# A nanobody against a Sporomusaceae Mut7-C domain-containing protein

The target was a ubiquitin Mut7-C domain-containing protein from Sporomusaceae, possibly a single domain of it. Its site comprised a strand, an acidic helix and the neighbouring loops.

Target sequence: MVIEVRLFAELKKYAPSSTSGVLAVDVSESILVKELLEELEILESEVGSIKVNGHACDVRYALDDGDRIDLLPTKNN

Starting nanobody: QVQLQESGGGLVQAGGSLRLSCAASGITLAKYKMAWYRQTPGKQRERIAIIRADGPVDYVDSVKGRFTISRDDAKNTMYLQMNSLIPEDTAVYYCNLRLFSGNMLSLFWGRGTQVTVSS

The predicted pose of the binder on its target:
Amino acid sequence: MVIEVRLFAELKKYAPSSTSGVLAVDVSESILVKELLEELEILESEVGSIKVNGHACDVRYALDDGDRIDLLPTKNN
Amino acid sequence: QVQLQESGGGLVQAGGSLRLSCAASGITLAKYKMAWYRQTPGKQRERIAIIRADGPVDYVDSVKGRFTISRDDAKNTMYLQMNSLIPEDTAVYYCNLRLFSGNMLSLFWGRGTQVTVSS
């Protein structure tokens, strides 16, 4: 399963090798947004908005193959 | 091919101890961050222990002081020592490996091992 993660603003620090803040995530099974944040070392409190394929979601959303997730920081950019 | 296999689960009385093992093939564990997750029926999987490539470890509060994560580089195996077990520790336990390479994050999960703690 491969998903695309887009990190915005200060969240880009969690993808230090990517200047665009875009990562490919390859995982052998379904993963929740919450678990993705844990693997990226991002606290839920640092994330102000979660969108999957353009639609607002919460951390309990289960990601599918080919999904694009956008992570925006809290209002204190 | 990277494969992770957990072992050491089973049935144990409350207050008892178990040691879980995660054997790896296709990768040298010493270079990577690894974790133990567990999942109870009807609940989401939770990360309970982390060991980082340079050695630092961390735990969730519910297991801190009772569980110890470690890694034996010579055996290419990660361990979870579980002491003072309680029925709430009953779960399937999974080992997890994170591989970060450039713009790619790869996540590997074992098949899991059942731990059952009876009262």
């Amino acid at each position: 399963m491969v998903i695309e993660v887009r990190l915005f603003a200060e969240l880009k620090k969690y993808a230090p090798s990517s200047t665009s803040g875009v990562l490919a995530v390859d995982v052998s099974e379904s993963i929740l947004v919450k678990e993705l944040l844990e693997e990226l070392e991002i606290l839920e409190s640092e994330v102000g908005s979660i969108k999957v394929n353009g639609h607002a979601c919460d951390v309990r959303y289960a990601l599918d193959d080919g999904d694009r997730i956008d992570l925006l920081p809290t209002k204190n950019n | 091919q990277v494969q992770l296999q957990e072992s050491g689960g089973g049935l144990v009385q409350a207050g008892g101890s178990l040691r879980l093992s995660c054997a790896a093939s296709g990768i040298t564990l010493a270079k990577y961050k690894m974790a133990w997750y567990r999942q109870t029926p009807g609940k989401q999987r939770e990360r309970i222990a982390i060991i980082r490539a340079d050695g630092p470890v961390d735990y969730v509060d519910s297991v801190k002081g009772r569980f110890t994560i470690s890694r034996d580089d010579a055996k290419n195996t990660m361990y979870l020592q579980m002491n003072s077990l309680i029925p709430e520790d009953t779960a399937v336990y999974y080992c997890n490996l994170r591989l970060f390479s450039g713009n790619m994050l790869s996540l590997f999960w074992g098949r899991g091992t059942q731990v059952t703690v009876s009262s």

The binder's CDR3 paired with the target's strand at Ala24 and Asp26, while its basic side chains met the target's Glu29, Glu35 and Glu41. Numbering is sequential along each chain, not an antibody scheme. All structures and outcomes were computed, and none was confirmed by experiment. Each mutant was compared with the baseline, the best design up to that point.

## Mutant 1

The binder received tyrosine in place of Met104, which lay against the target's Ala24. Predicted binding was essentially unchanged, so the baseline stood. Tyrosine kept that contact and hydrogen-bonded to the target's Asp26, without evident benefit.

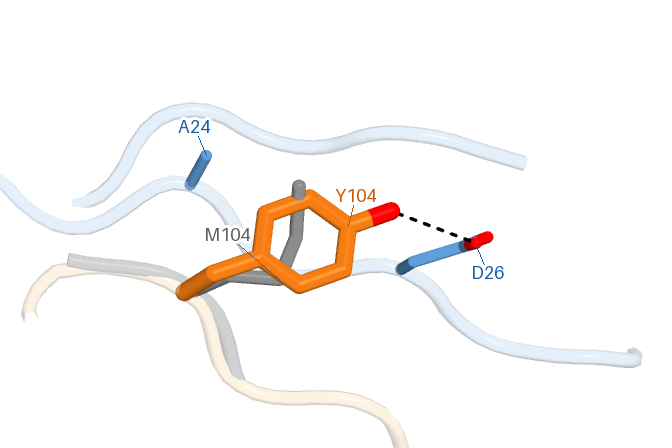
Tyrosine in place of Met104 near Ala24 and Asp26, with the old side chain gray, the new one orange and target residues blue. Here and below, any dashes link polar atoms that lie close in one sampled model; the discussion ignores those that don't recur across predictions.

## Mutant 2

Serine went in place of Asn103, which touched the target's Ser18 and paired with its Ala24 backbone. The complex was predicted to be about as stable, and asparagine stayed. Serine lost the Ser18 contact but kept the pairing, suggesting that the main chain mattered more here.

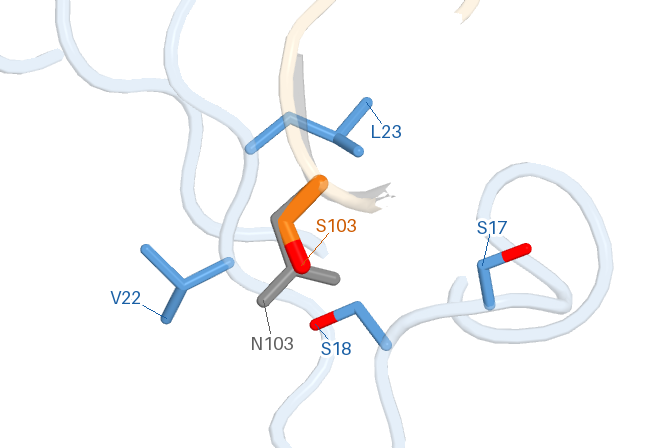
Serine in place of Asn103, near the target's Ser18, Val22 and Leu23.

## Mutant 3

This mutant had tyrosine in place of Leu107, which contacted the target's Val27 and Glu39 and bonded to its Asp26 backbone. The substitution was predicted to impair binding severely and was dropped. No reliable binding arrangement emerged; perhaps the ring was too large for the space between strand and helix.

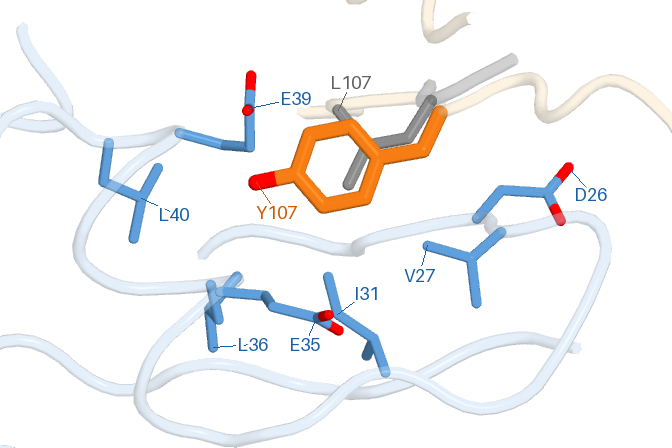
Tyrosine in place of Leu107, with the target's Val27, Leu36 and Glu39.

## Mutant 4

Three substitutions came together: threonine in place of Val57, leucine in place of Arg98 and isoleucine in place of Leu105. Val57 had no consistent target contact, Arg98 bonded to the target's Glu39 backbone, and Leu105 paired with the strand while touching Val25 and Leu40.

Predicted binding barely moved, and none was kept. Thr57 made no steady contact, Leu98 rested against Glu39, and Ile105 retained the pairing but exchanged Leu40 for Leu23. Gains and losses may have cancelled.

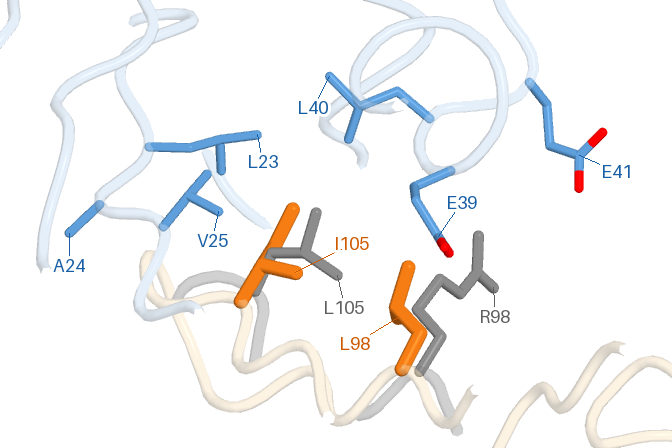
Isoleucine in place of Leu105 and leucine in place of Arg98, near the target's Leu23, Val25 and Glu39.

## Mutant 5

Next came glutamine in place of Met104, the neighbour of the target's Ala24. This was predicted to leave stability much the same, so methionine remained. Glutamine only grazed the target's Ala24 and Asp26. Like tyrosine, it suggested that this side chain contributed little.

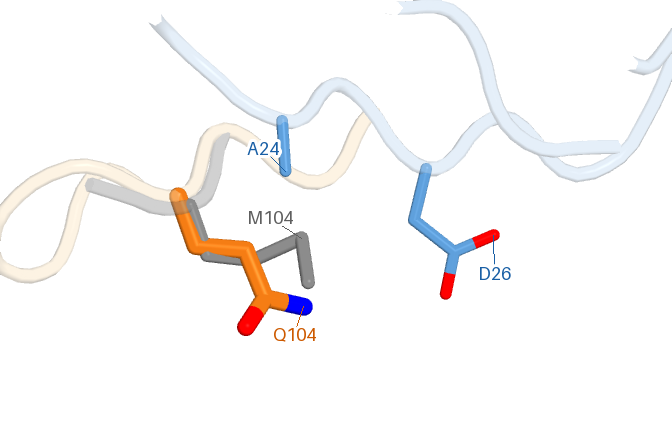
Glutamine in place of Met104, beside the target's Ala24 and Asp26.

## Mutant 6

Isoleucine was put in place of Leu107, which sat against the target's Val27 and Glu39 and paired with Asp26. It was predicted to improve binding greatly and became the baseline.

Isoleucine kept the same partners. The binder's Arg98 settled against Glu39, while its Lys33, Tyr37 and Met104 lost contacts. These shifts did not explain so large a gain, though a β-branched side chain may have favored the strand conformation while filling the space well.

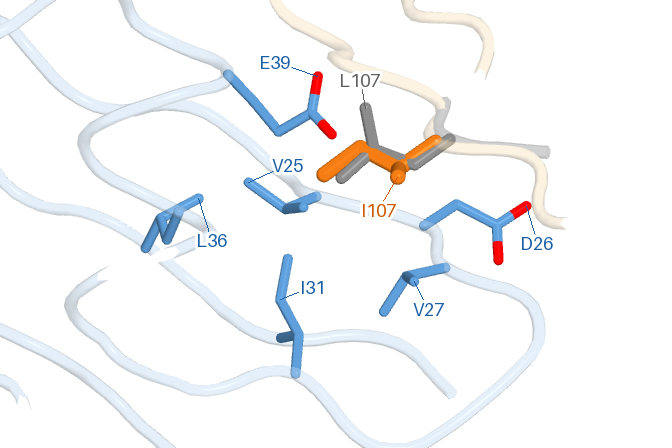
Isoleucine in place of Leu107, among the target's Val25, Val27, Leu36 and Glu39.

## Mutant 7

The binder took leucine in place of Arg52, glutamine in place of Asn103 and alanine in place of Leu105. Arg52 had formed a salt bridge with the target's Glu41; the other two paired with the strand, Asn103 touching Ser18 and Leu105 touching Val25 and Leu40.

Together they were predicted to destabilize the complex and were discarded. Gln103 preserved its contacts, but Leu52 lost the salt bridge and Ala105 kept only backbone bonds. Either loss could have been responsible, and new salt bridges from the binder's Lys33 did not compensate.

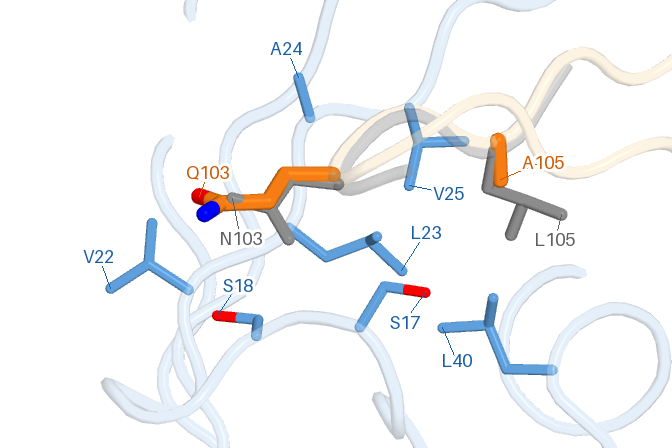
Alanine in place of Leu105 and glutamine in place of Asn103, near the target's Ser18, Val25 and Leu40.

## Mutant 8

Serine was introduced in place of Arg98, which by now contacted the target's Glu39 and formed a salt bridge with Glu41. The change was predicted to stabilize the complex and was carried forward.

Ser98 hydrogen-bonded to Glu39. The binder's Lys33 lay against Glu39 and took over the Glu41 bridge, while its Phe100 reached the target's Pro16. A small polar residue probably left its neighbours more room.

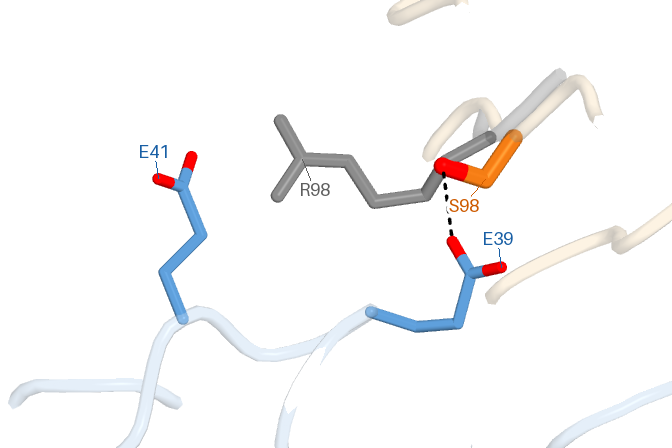
Serine in place of Arg98, with the target's Glu39 and Glu41.

## Mutant 9

This mutant carried threonine in place of Ser98, a hydrogen-bond partner of the target's Glu39. It was predicted to impair binding, and serine stayed. The bond survived, but the binder's Lys33 and Phe100 lost their packing against Glu39 and Pro16, respectively. Even an extra methyl group apparently crowded this spot.

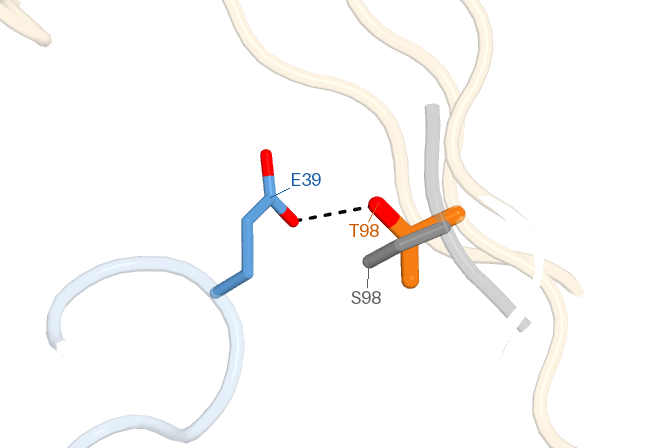
Threonine in place of Ser98, beside the target's Glu39.

## Mutant 10

Serine went in place of Gly102, which just brushed the target's Pro16. The substitution was predicted to destabilize the complex and was set aside. Ser102 skimmed the target's Ser17, the binder's Asn103 bonded to that serine, and Phe100 shifted from Pro16 to Ala15. The CDR3 turn may have depended on glycine's backbone freedom.

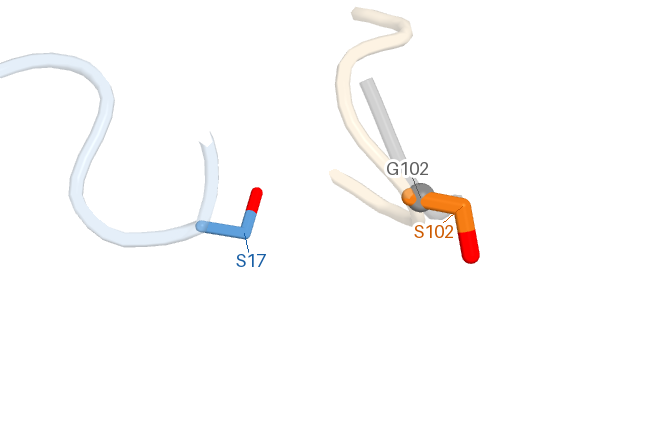
Serine in place of Gly102, near the target's Ser17.

## Mutant 11

The binder received arginine in place of Asn96, which hydrogen-bonded to the target's Glu39. This was predicted to impair binding sharply, so asparagine was retained. Arginine did form a salt bridge with Glu39, and the contacts offered no clear explanation. Its bulk may have outweighed the favorable charge.

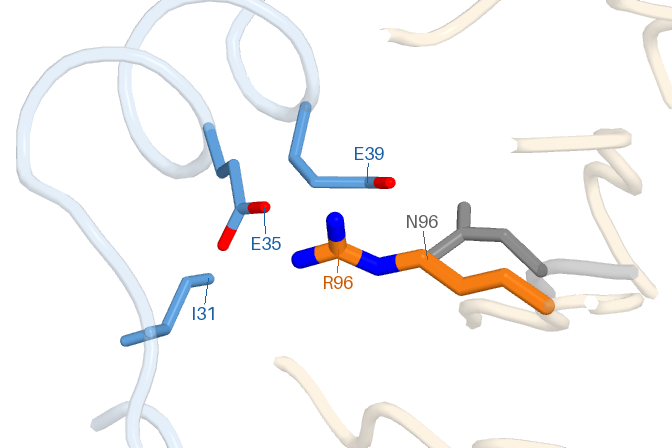
Arginine in place of Asn96, with the target's Ile31, Glu35 and Glu39.

## Mutant 12

Aspartate was tried in place of Asn103, whose backbone paired with the target's Ala24. No appreciable change in binding was predicted, and the baseline held. The pairing persisted, as with serine and glutamine, again pointing to a mainly backbone role.

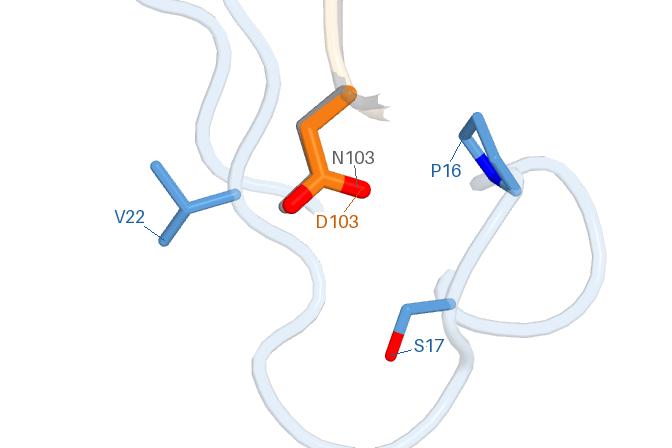
Aspartate in place of Asn103, near the target's Pro16, Ser17 and Val22.

## Mutant 13

Here glutamate stood in place of Gly102, which had only a glancing contact with the target's Pro16. It was predicted to impair binding and was not kept. Its backbone bonded to the target's Ser17, but the binder's Phe100 again slid from Pro16 to Ala15, and Met104 lost its packing on the strand. Two different side chains had now produced the same shift, supporting a conformational role for glycine.

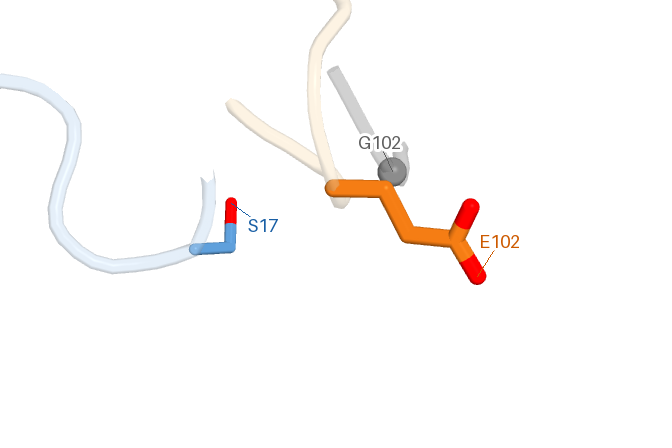
Glutamate in place of Gly102, beside the target's Ser17.

## Mutant 14

This mutant combined aspartate in place of Asn96, isoleucine in place of Phe100 and glutamine in place of Leu105. On the target, Asn96 had bonded to Glu39, Phe100 had covered Pro16 and Leu23, and Leu105 had touched Val25 and Leu40.

The set was predicted to destabilize the complex strongly and was dropped. Asp96 brought negative charge close to Glu39, and Ile100 scarcely reached Leu23. Gln105 kept the strand pairing but traded hydrophobic packing for a bond to the Glu39 backbone. Each was a plausible contributor.

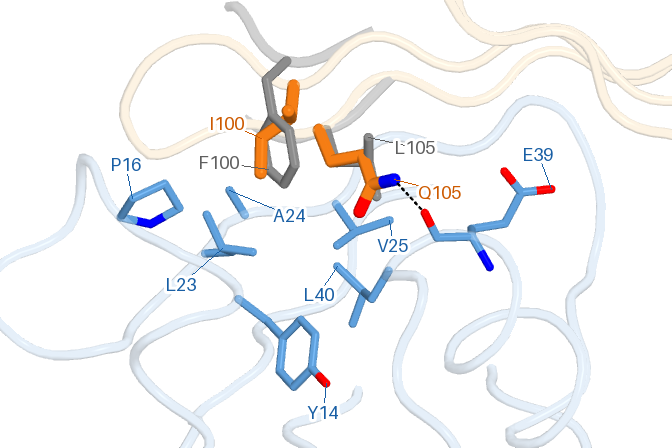
Glutamine in place of Leu105 and isoleucine in place of Phe100, near the target's Pro16, Leu23, Val25 and Leu40.

## Mutant 15

Asparagine went in place of Lys33, which lay against the target's Glu39, bonded to its backbone and formed a salt bridge with Glu41. The change was predicted to impair binding, and lysine remained. Asn33 made only faint contact with Glu41, presumably lacking both the reach and the charge.

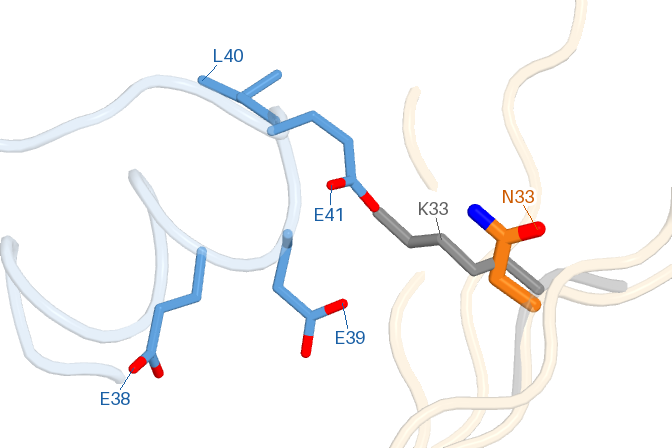
Asparagine in place of Lys33, with the target's Glu39 and Glu41.

## Mutant 16

The binder took serine in place of Leu29, tryptophan in place of Phe100 and arginine in place of Ser106. Leu29 had no regular target contact, Phe100 rested on the target's Pro16 and Leu23, and Ser106 grazed its Asp26.

The combination was predicted to improve binding, and all three entered the baseline. Trp100 added the target's Leu40 to its partners, while Ser29 and Arg106 engaged no more than their predecessors. The binder's Leu105 exchanged Val25 for Glu39. Broader hydrophobic coverage by tryptophan was a plausible cause, but was never tested alone.

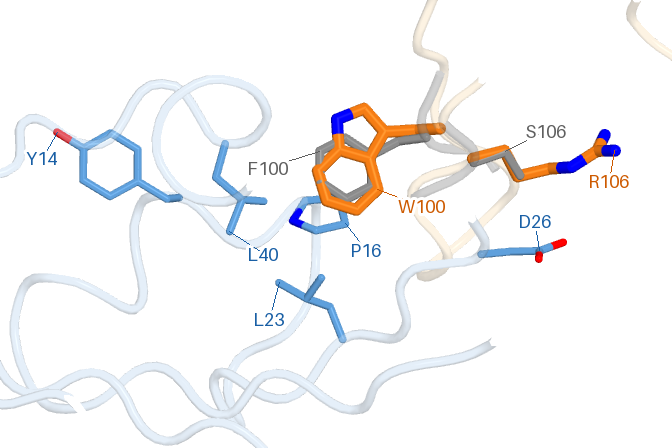
Tryptophan in place of Phe100 and arginine in place of Ser106, with the target's Pro16, Leu23, Asp26 and Leu40.

## Mutant 17

This mutant had phenylalanine in place of Leu105, isoleucine in place of Arg106 and threonine in place of Ile107. On the target, Leu105 had touched Glu39 and Leu40, Arg106 had skimmed Asp26, and Ile107 had contacted Val25, Val27 and Glu39.

These were predicted to destabilize the complex greatly and were discarded. Backbone pairing survived, Phe105 gained Val25 and Ile106 lay against Asp26. Thr107 lost Val25, however, and the binder's Lys33, Tyr37 and Gln44 lost contacts. Crowding at 105 or polarity at 107 might have been responsible.

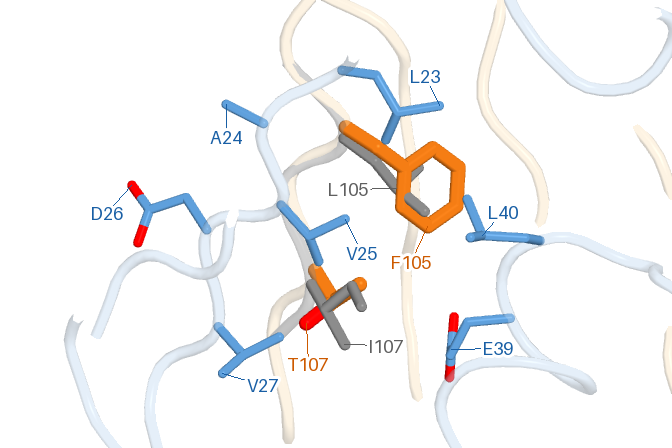
Phenylalanine in place of Leu105 and threonine in place of Ile107, near the target's Val25, Val27, Glu39 and Leu40.

## What the predictions favor

Mutant 16 was the best design, with a confidently modelled interface and far better predicted binding than the start. It carried Ser29, Ser98, Trp100, Arg106 and Ile107.

Final nanobody: QVQLQESGGGLVQAGGSLRLSCAASGITSAKYKMAWYRQTPGKQRERIAIIRADGPVDYVDSVKGRFTISRDDAKNTMYLQMNSLIPEDTAVYYCNLSLWSGNMLRIFWGRGTQVTVSS

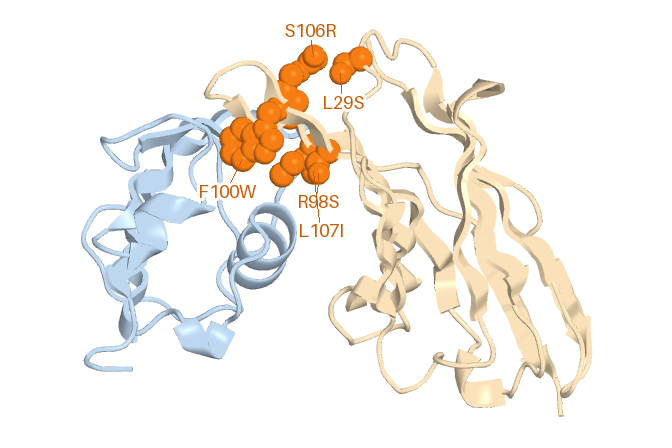
The final complex, with the target pale blue, the binder pale orange and side chains differing from the start as orange spheres.

The predictions favored a CDR3 paired with the target's Ala24 and Asp26 through binder positions 103, 105 and 107. Isoleucine at 107 gave the largest predicted gain. The best design also had leucine at 105 and a large aromatic at 100, covering the target's Pro16, Leu23 and Leu40. Glycine was preferred at 102, whereas 103 and 104 tolerated the side chains tried.

Against the target's Glu39, the predictions favored small, neutral hydrogen-bonding residues, Asn96 and Ser98. Positive charge suited Lys33, which reached Glu41; Arg52 and Arg45 also held salt bridges, though neither was tested alone. The predictions argued against tyrosine at 107, arginine at 96, anything bulkier than serine at 98, a side chain at 102 and a short neutral residue at 33.